Scientist: A tyrosine on a helix of the valyl-tRNA synthetase modifier meets aromatic rings from both CDR2 and CDR3 of this nanobody. Here are the sequences, each numbered sequentially rather than by an antibody scheme.

Target: MQKIALVLSLLLISGANASGDNMEESLKIAKSFCSTNAECIDILSLQLDGAYEDGVRASKSKSEWNVLINRKTKQLNNLCDKAPNTEICFDYRNRLLEQYMRGLTN

Starting nanobody: EVQLVESGGGLVQPGGSLTLSCAASGFTFSIDIMAWYRQAPGKKRELVAGIFNGGIPAYMDSVKGRFTISRDNAKNSVYLQMNSLRAEDTAVYYCAAFVFGYSNKVYWGQGTLVTVSS

This is the structural model for those sequences.
């Protein structure tokens, strides 16, 4: 981990390693939903990075990826309940699932 | 009128625990995200934890494993269970709420003081 992080911190700080590996990508995605709202960016980037890290953690499992993806999808099922704009919320939910899948394939 | 009211702050010894609560009222729409921020003397306000409506919580690394955020949507309330408290957790804790696709406005509470001291 540390050697991978050192190499990535010089060139690939946004690469796959510790909890901050995917943070640059997570910030980019968050800004697409939040524009310049700093608090929105803070929260969404943490959730997106967390989804990626969950995927990395799950990639060490013996379970098949389709089982893991279905489980994550069910975990996110209620995310958009009563959201004022369900279309935007569903887009965000899809991005969370995408980050999880990126973590799975690290 | 939109209001967020925090409670549960106080003085606690290192290693101790506190539960913060935040109740939201006056919203005419569903709140997508509720969060806790904190501001220590001389520092910028920083995110502690956030939770999406029915979604997965997110935590800053400094509090992972020690703090748990939870949400009761029927009461429009968010809670922060703080365990294994340390001196560096001393701060005014603020509740925040916002909604995707609406103005990107963030609503803030007045704050509740948490002091961790021997």
């Amino acid at each position: 981990m540390q050697k991978i992080a050192l190499v990535l911190s010089l060139l690939l700080i946004s690469g796959a390693n510790a909890s901050g590996d995917n943070m640059e990508e997570s910030l980019k995605i968050a800004k697409s939903f939040c524009s310049t709202n700093a608090e929105c960016i803070d929260i969404l980037s943490l959730q997106l990075d967390g989804a990626y890290e969950d995927g990395v953690r799950a990639s060490k499992s013996k379970s098949e990826w389709n089982v893991l993806i279905n489980r994550k999808t069910k975990q996110l099922n209620n995310l958009c309940d009563k959201a004022p704009n369900t279309e935007i919320c569903f887009d965000y939910r899809n991005r969370l699932l995408e980050q999880y899948m990126r973590g799975l394939t690290n | 009128e939109v209001q967020l009211v925090e409670s549960g702050g106080g003085l606690v010894q290192p290693g101790g625990s506190l539960t913060l609560s935040c109740a939201a009222s006056g919203f005419t729409f569903s709140i997508d995200i509720m969060a806790w921020y904190r501001q220590a003397p001389g520092k910028k306000r920083e995110l502690v934890a956030g939770i999406f409506n029915g979604g997965i919580p997110a935590y800053m690394d400094s509090v992972k494993g020690r703090f748990t955020i939870s949400r009761d949507n029927a009461k429009n309330s968010v809670y922060l269970q703080m365990n294994s408290l340390r001196a560096e957790d001393t701060a005014v804790y603020y509740c925040a709420a916002f909604v995707f696709g609406y103005s990107n406005k963030v609503y803030w509470g007045q704050g509740t003081l948490v002091t961790v001291s021997s």

Colleague: That is target Y92, in a site that also includes I43, L44, L46, Q47 and L79. All the structures and binding effects here are computed, not measured.

Scientist: Binder F52 in CDR2 rests against target Q47, L79 and Y92. What does F52L do?

Colleague: It is predicted to strengthen binding greatly and becomes the current lead. Leucine keeps target Q47 and L79 and trades Y92 for L96, while the backbone of binder G50 gains a hydrogen bond to Q47. The smaller side chain may let the loop settle closer.

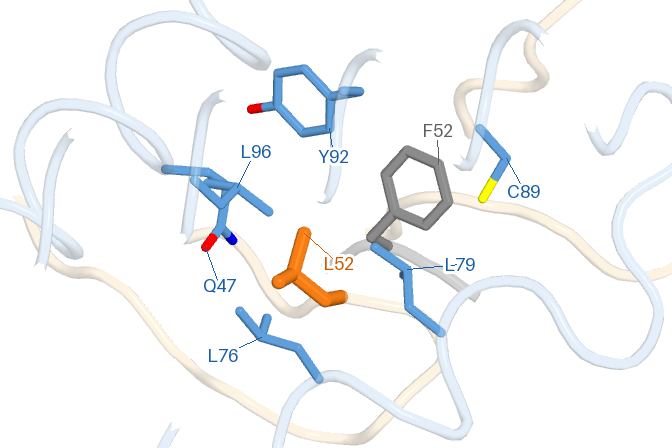
F52L is shown near target Q47, L79, Y92 and L96, with the old side chain gray, the new one orange and target residues blue. The close-ups each come from a single predicted structure, whose polar contacts are dashed; a bond that most other predictions lack is treated as absent in the text.

Scientist: What about L52D with I56D? Besides those leucine contacts, this involves binder I56, which touches target Q75 and L76.

Colleague: Predicted binding is about the same, so the lead stays. Binder D52 touches target L79 and hydrogen-bonds to Y92. Binder D56 forms a salt bridge with target K72 but sits near negatively charged target D54. New polar bonds may offset that repulsion and the lost packing.

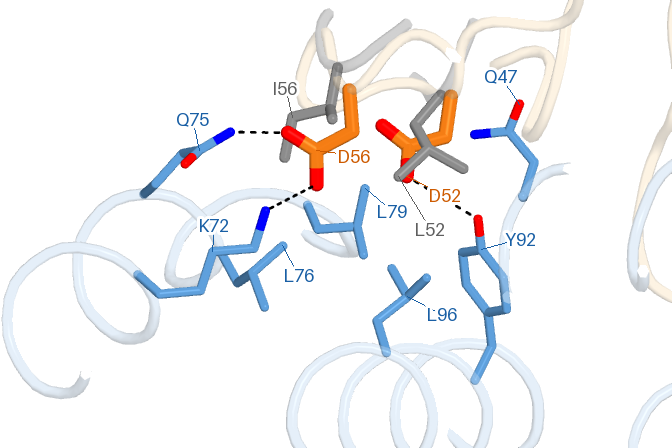
L52D and I56D are shown with target K72, Q75, L79 and Y92.

Scientist: Binder P57 only grazes target Q47. How does P57Y fare?

Colleague: The calculation strongly disfavors it. Tyrosine makes no better contact, and binder F98 loses target I43. Proline may help shape CDR2, though the local contacts don't explain the result.

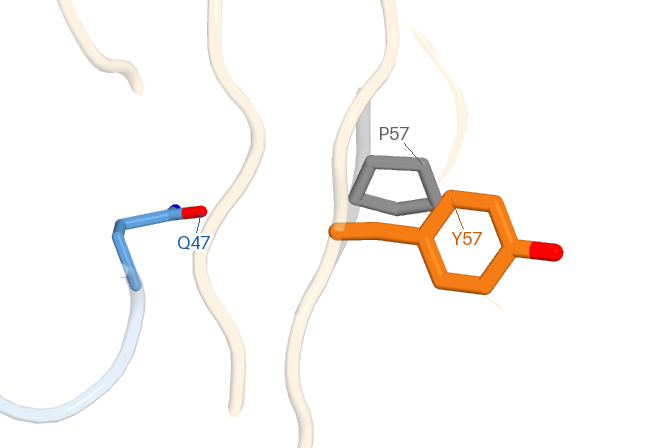
P57Y is shown beside target Q47.

Scientist: Binder S30 hydrogen-bonds to the backbone of target K82, and F100 in CDR3 nestles among target L44, I88, C89 and Y92. What happens with S30E plus F100H?

Colleague: This variant is predicted to bind far more weakly, and it cannot be placed reliably on the target. Polar histidine may suit that hydrophobic patch poorly, but either mutation could be responsible.

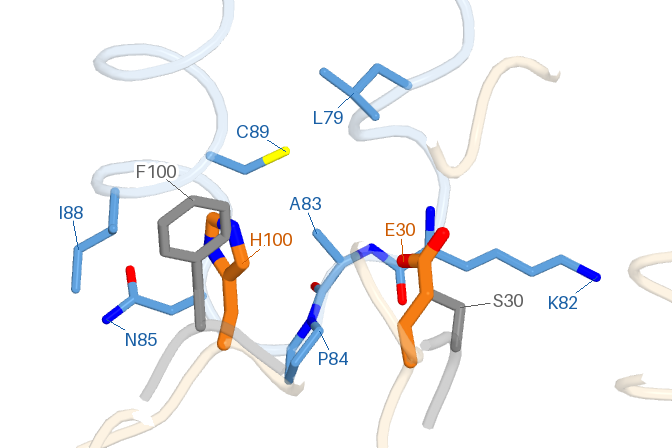
S30E and F100H are overlaid on the earlier design's pose, near target K82, P84, I88 and C89.

Scientist: And G54N? That CDR2 glycine scarcely reaches target Q75 and L79.

Colleague: It is expected to help and joins the current lead. Asparagine hydrogen-bonds to the backbone of target Q75 and lies against L79, apparently bridging a gap that glycine leaves open.

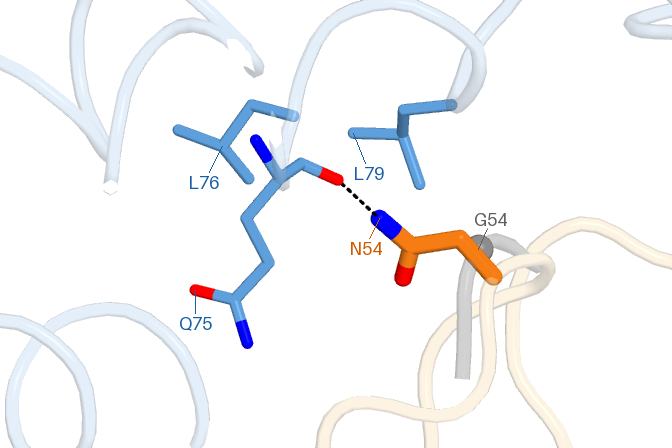
G54N is shown with target Q75, L76 and L79.

Scientist: Back at binder S30, with its bond to target K82, what does S30I do?

Colleague: The prediction is essentially unchanged, and serine stays. Isoleucine touches target K82 without the hydrogen bond, suggesting that bond is dispensable.

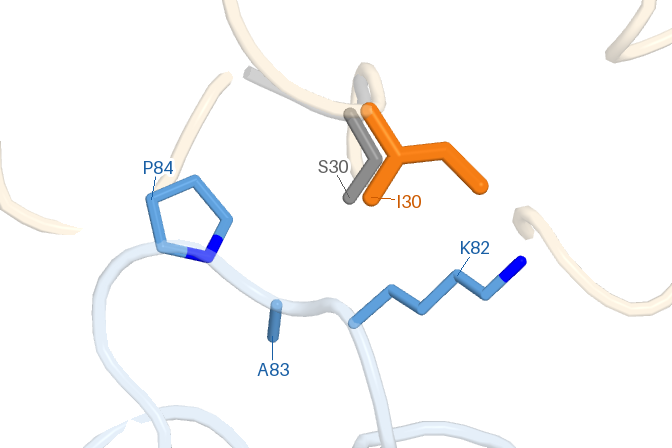
S30I is shown near target K82, A83 and P84.

Scientist: Binder I56 leans on target Q75. What about I56Y?

Colleague: That is predicted to weaken binding. Tyrosine leaves target Q75 for packing and hydrogen bonds with target A51 and D54. Those contacts don't explain the loss, though accommodating the ring may carry a cost.

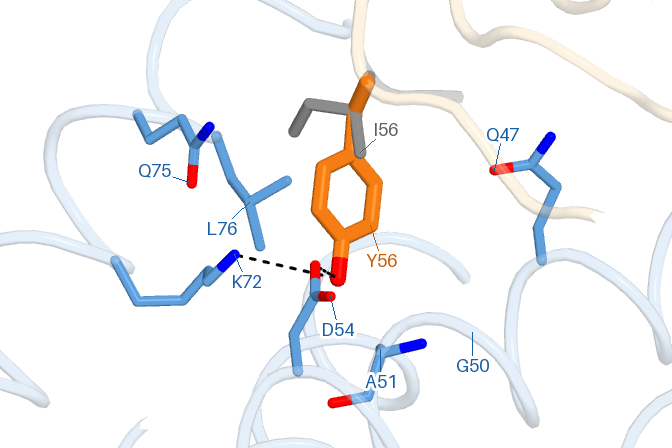
I56Y is shown with target A51, D54 and Q75.

Scientist: Binder F29 in CDR1 touches target P84, and F98 in CDR3 covers target C40, I43 and L44. How do F29Y and F98L do together?

Colleague: The calculation favors the pair, and both enter the current lead. Each keeps its partners, while binder A35 gains contact with target I43, and the backbones of binder I56 and S103 bond to target Q47 and N37, respectively. The interface may seat better, but neither mutation can be credited alone.

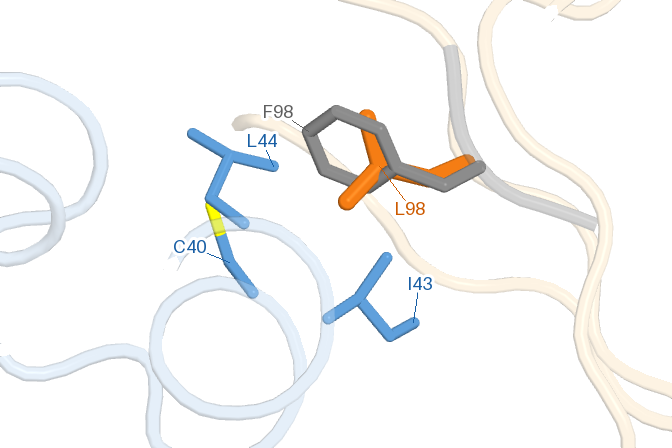
F98L is shown against target C40, I43 and L44.

Scientist: What does F100V do where the binder's ring meets target L44, I88, C89 and Y92?

Colleague: It is expected to hurt. Valine only brushes the patch, and binder N54 loses its contacts with target N78 and L79. Valine is hydrophobic but probably too short to fill the space.

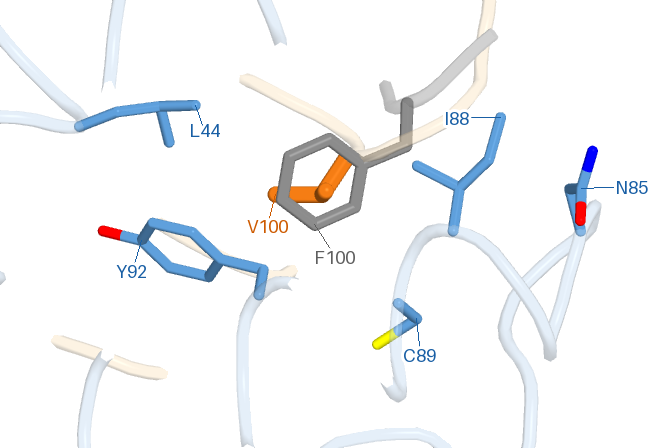
F100V is shown among target L44, I88, C89 and Y92.

Scientist: Binder A35 touches target I43, and binder V99 touches target P84. What about A35L with V99M?

Colleague: Predicted binding is much weaker. Both keep their partners, but contacts between binder Y37 and target I43, and between binder L47 and target L46, disappear. Added bulk at either position may displace the framework.

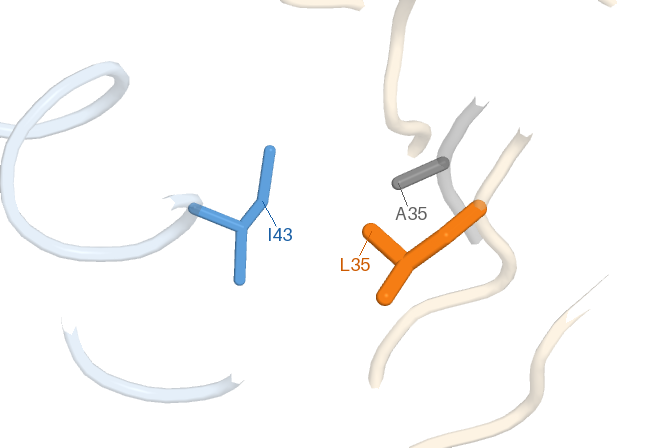
A35L is shown beside target I43.

Scientist: Consider N53V with V106K. Binder N53 skims target L79, while binder V106 rests on target E39 and I43.

Colleague: The pair is heavily disfavored by the calculation, with no dependable binding arrangement. Lysine might seem suited to target E39, but its charge may be costly beside I43. The two mutations' effects can't be separated.

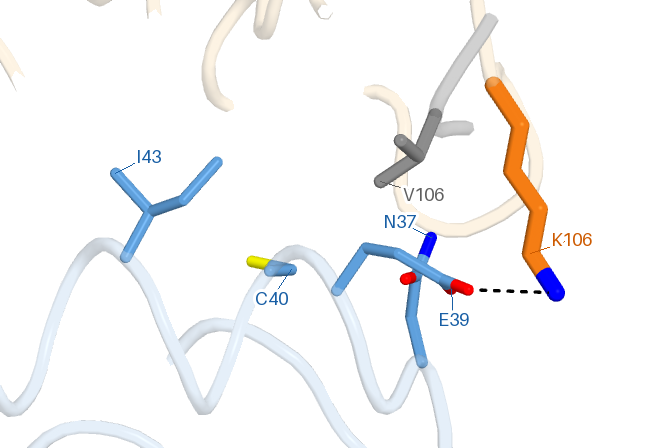
V106K is shown near target N37, E39, C40 and I43.

Scientist: Binder Y59 has only glancing contact with target L46. And Y59F?

Colleague: The calculation is indifferent, so tyrosine stays. Phenylalanine is just as peripheral, suggesting the hydroxyl contributes little.

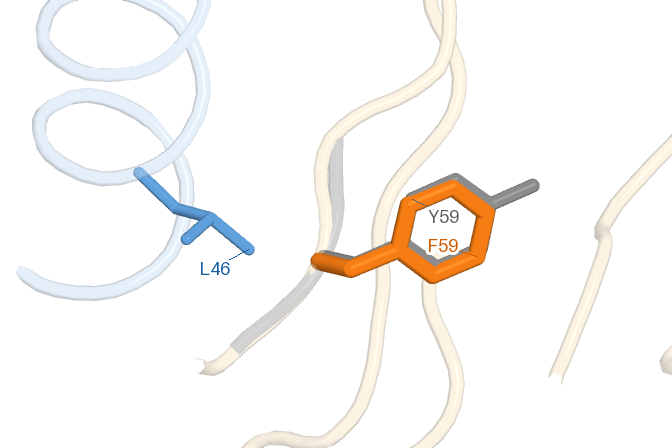
Y59F is shown beside target L46.

Scientist: Binder N54 now hydrogen-bonds to target N78 and the Q75 backbone, and touches L79. What does N54Y do?

Colleague: It is predicted to weaken binding sharply. Tyrosine keeps target L79 but loses those bonds, and others vanish across the binder's loops. A compact polar side chain seems to fit this spot better.

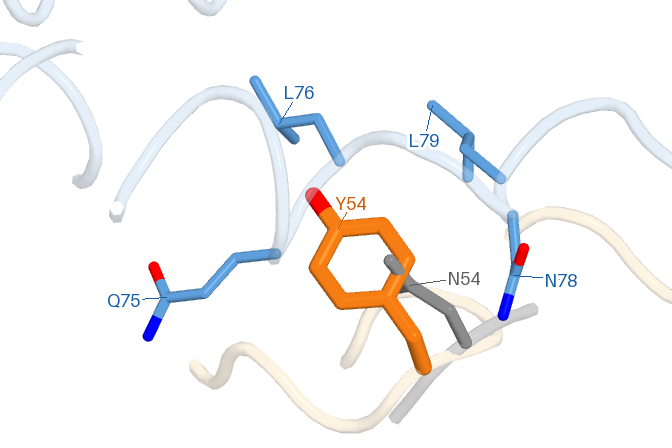
N54Y is shown with target Q75, N78 and L79.

Scientist: What about N53G, at the neighboring binder residue that skims target L79?

Colleague: No real change is expected, and the lead stands. Glycine also hardly touches target L79, and binder S103 loses its bond to target N37. The side chain at 53 appears to add little.

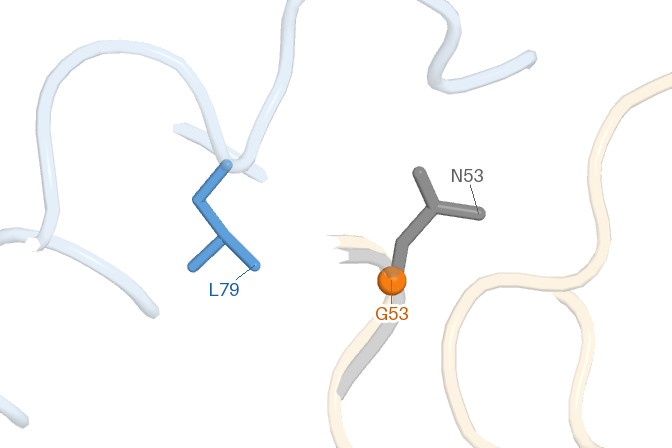
N53G is shown near target L79.

Scientist: Binder A58 sits against target L46 and Q47. How does A58L fare?

Colleague: It is expected to hurt badly, and no trustworthy complex emerges. Alanine probably lies too close to that helix to leave room for leucine.

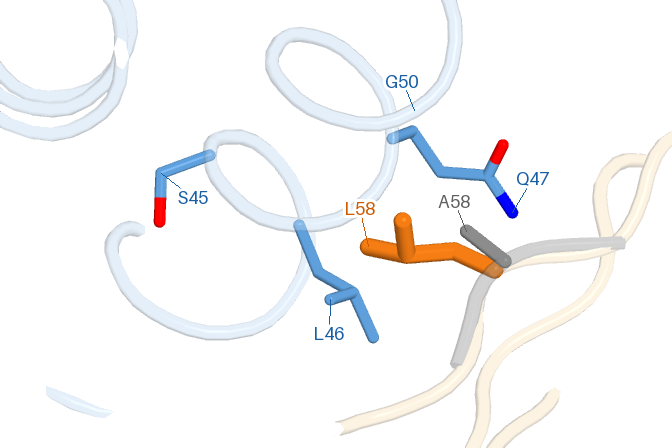
A58L is overlaid on the earlier design's pose, beside target L46 and Q47.

Scientist: Take N54G with F100Y. Binder N54 engages target Q75, N78 and L79, and binder F100 meets target L44, I88, C89 and Y92.

Colleague: That variant is predicted to bind much more weakly. Glycine merely grazes target Q75, and tyrosine keeps L44 and C89 but loses I88 and Y92. Undoing G54N probably contributes, and the added hydroxyl may fit poorly, though its share is unknown.

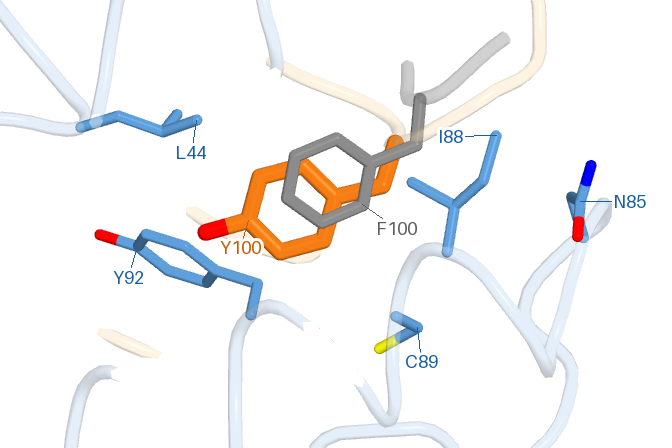
F100Y is shown among target L44, I88, C89 and Y92.

Scientist: Binder L52 contacts target Q47 and L79, and the backbone of binder S103 bonds to target N37. What about L52I with S103T?

Colleague: The calculation disfavors them by a wide margin. Isoleucine keeps the same partners, while threonine has no lasting target contact. Both branch close to the backbone, which could distort either loop.

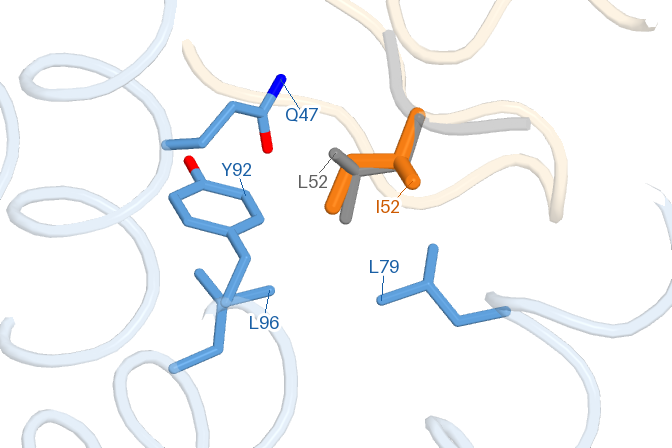
L52I is shown with target Q47, L79, Y92 and L96.

Scientist: Binder I33 in CDR1 touches target I43. What does I33F do?

Colleague: Weaker binding is predicted. The ring reaches target I43, L44, Q47 and Y92, but binder L98 loses target L44 and binder S103 loses target N37. It may make its contacts by crowding CDR3.

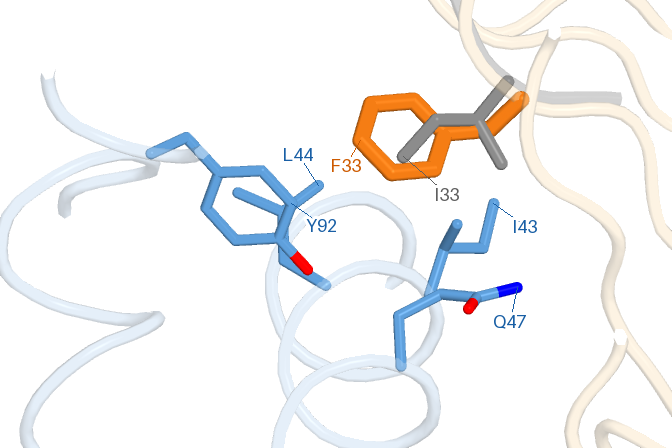
I33F is shown with target I43, L44, Q47 and Y92.

Scientist: Which variant ranks best overall?

Colleague: The one carrying F29Y, F52L, G54N and F98L. Its interface is modelled with confidence, and it is predicted to bind far more tightly than the start.

Its sequence: EVQLVESGGGLVQPGGSLTLSCAASGFTYSIDIMAWYRQAPGKKRELVAGILNNGIPAYMDSVKGRFTISRDNAKNSVYLQMNSLRAEDTAVYYCAALVFGYSNKVYWGQGTLVTVSS

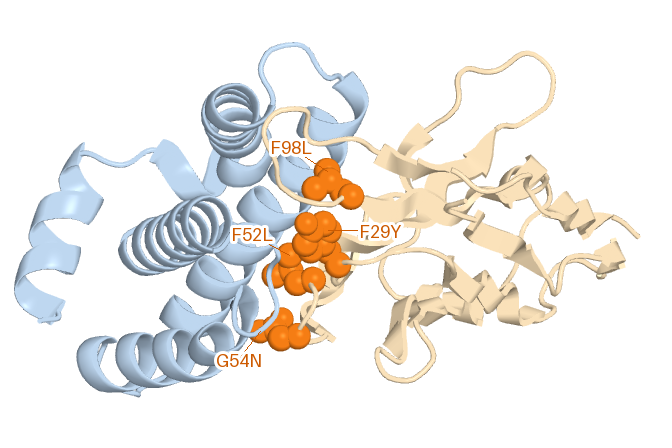
The whole final complex is shown with the target pale blue, the binder pale orange and side chains that differ from the start as orange spheres.

Scientist: So what does this target want from a binder?

Colleague: The predictions favor closely fitted hydrophobic contacts with hydrogen bonds around them. On the binder, that means phenylalanine at 100 against target L44, I88, C89 and Y92, and a compact polar asparagine at 54 beside target Q75 and N78. At binder position 52, leucine is favored over phenylalanine. Shape may matter more there than hydrophobicity, since aspartate is tolerated alongside I56D.

Binder I33, A35, L98 and V106 surround target I43, while binder L47, A58 and M60 cover target L46, all with nonaromatic hydrophobic side chains. Binder positions 30, 53 and 59 tolerate some change.

The predictions favor keeping binder P57 and the small A58, and avoiding aromatic rings at 33, 54 and 56 or a short side chain at 100. Extra bulk can add contacts here and still weaken predicted binding.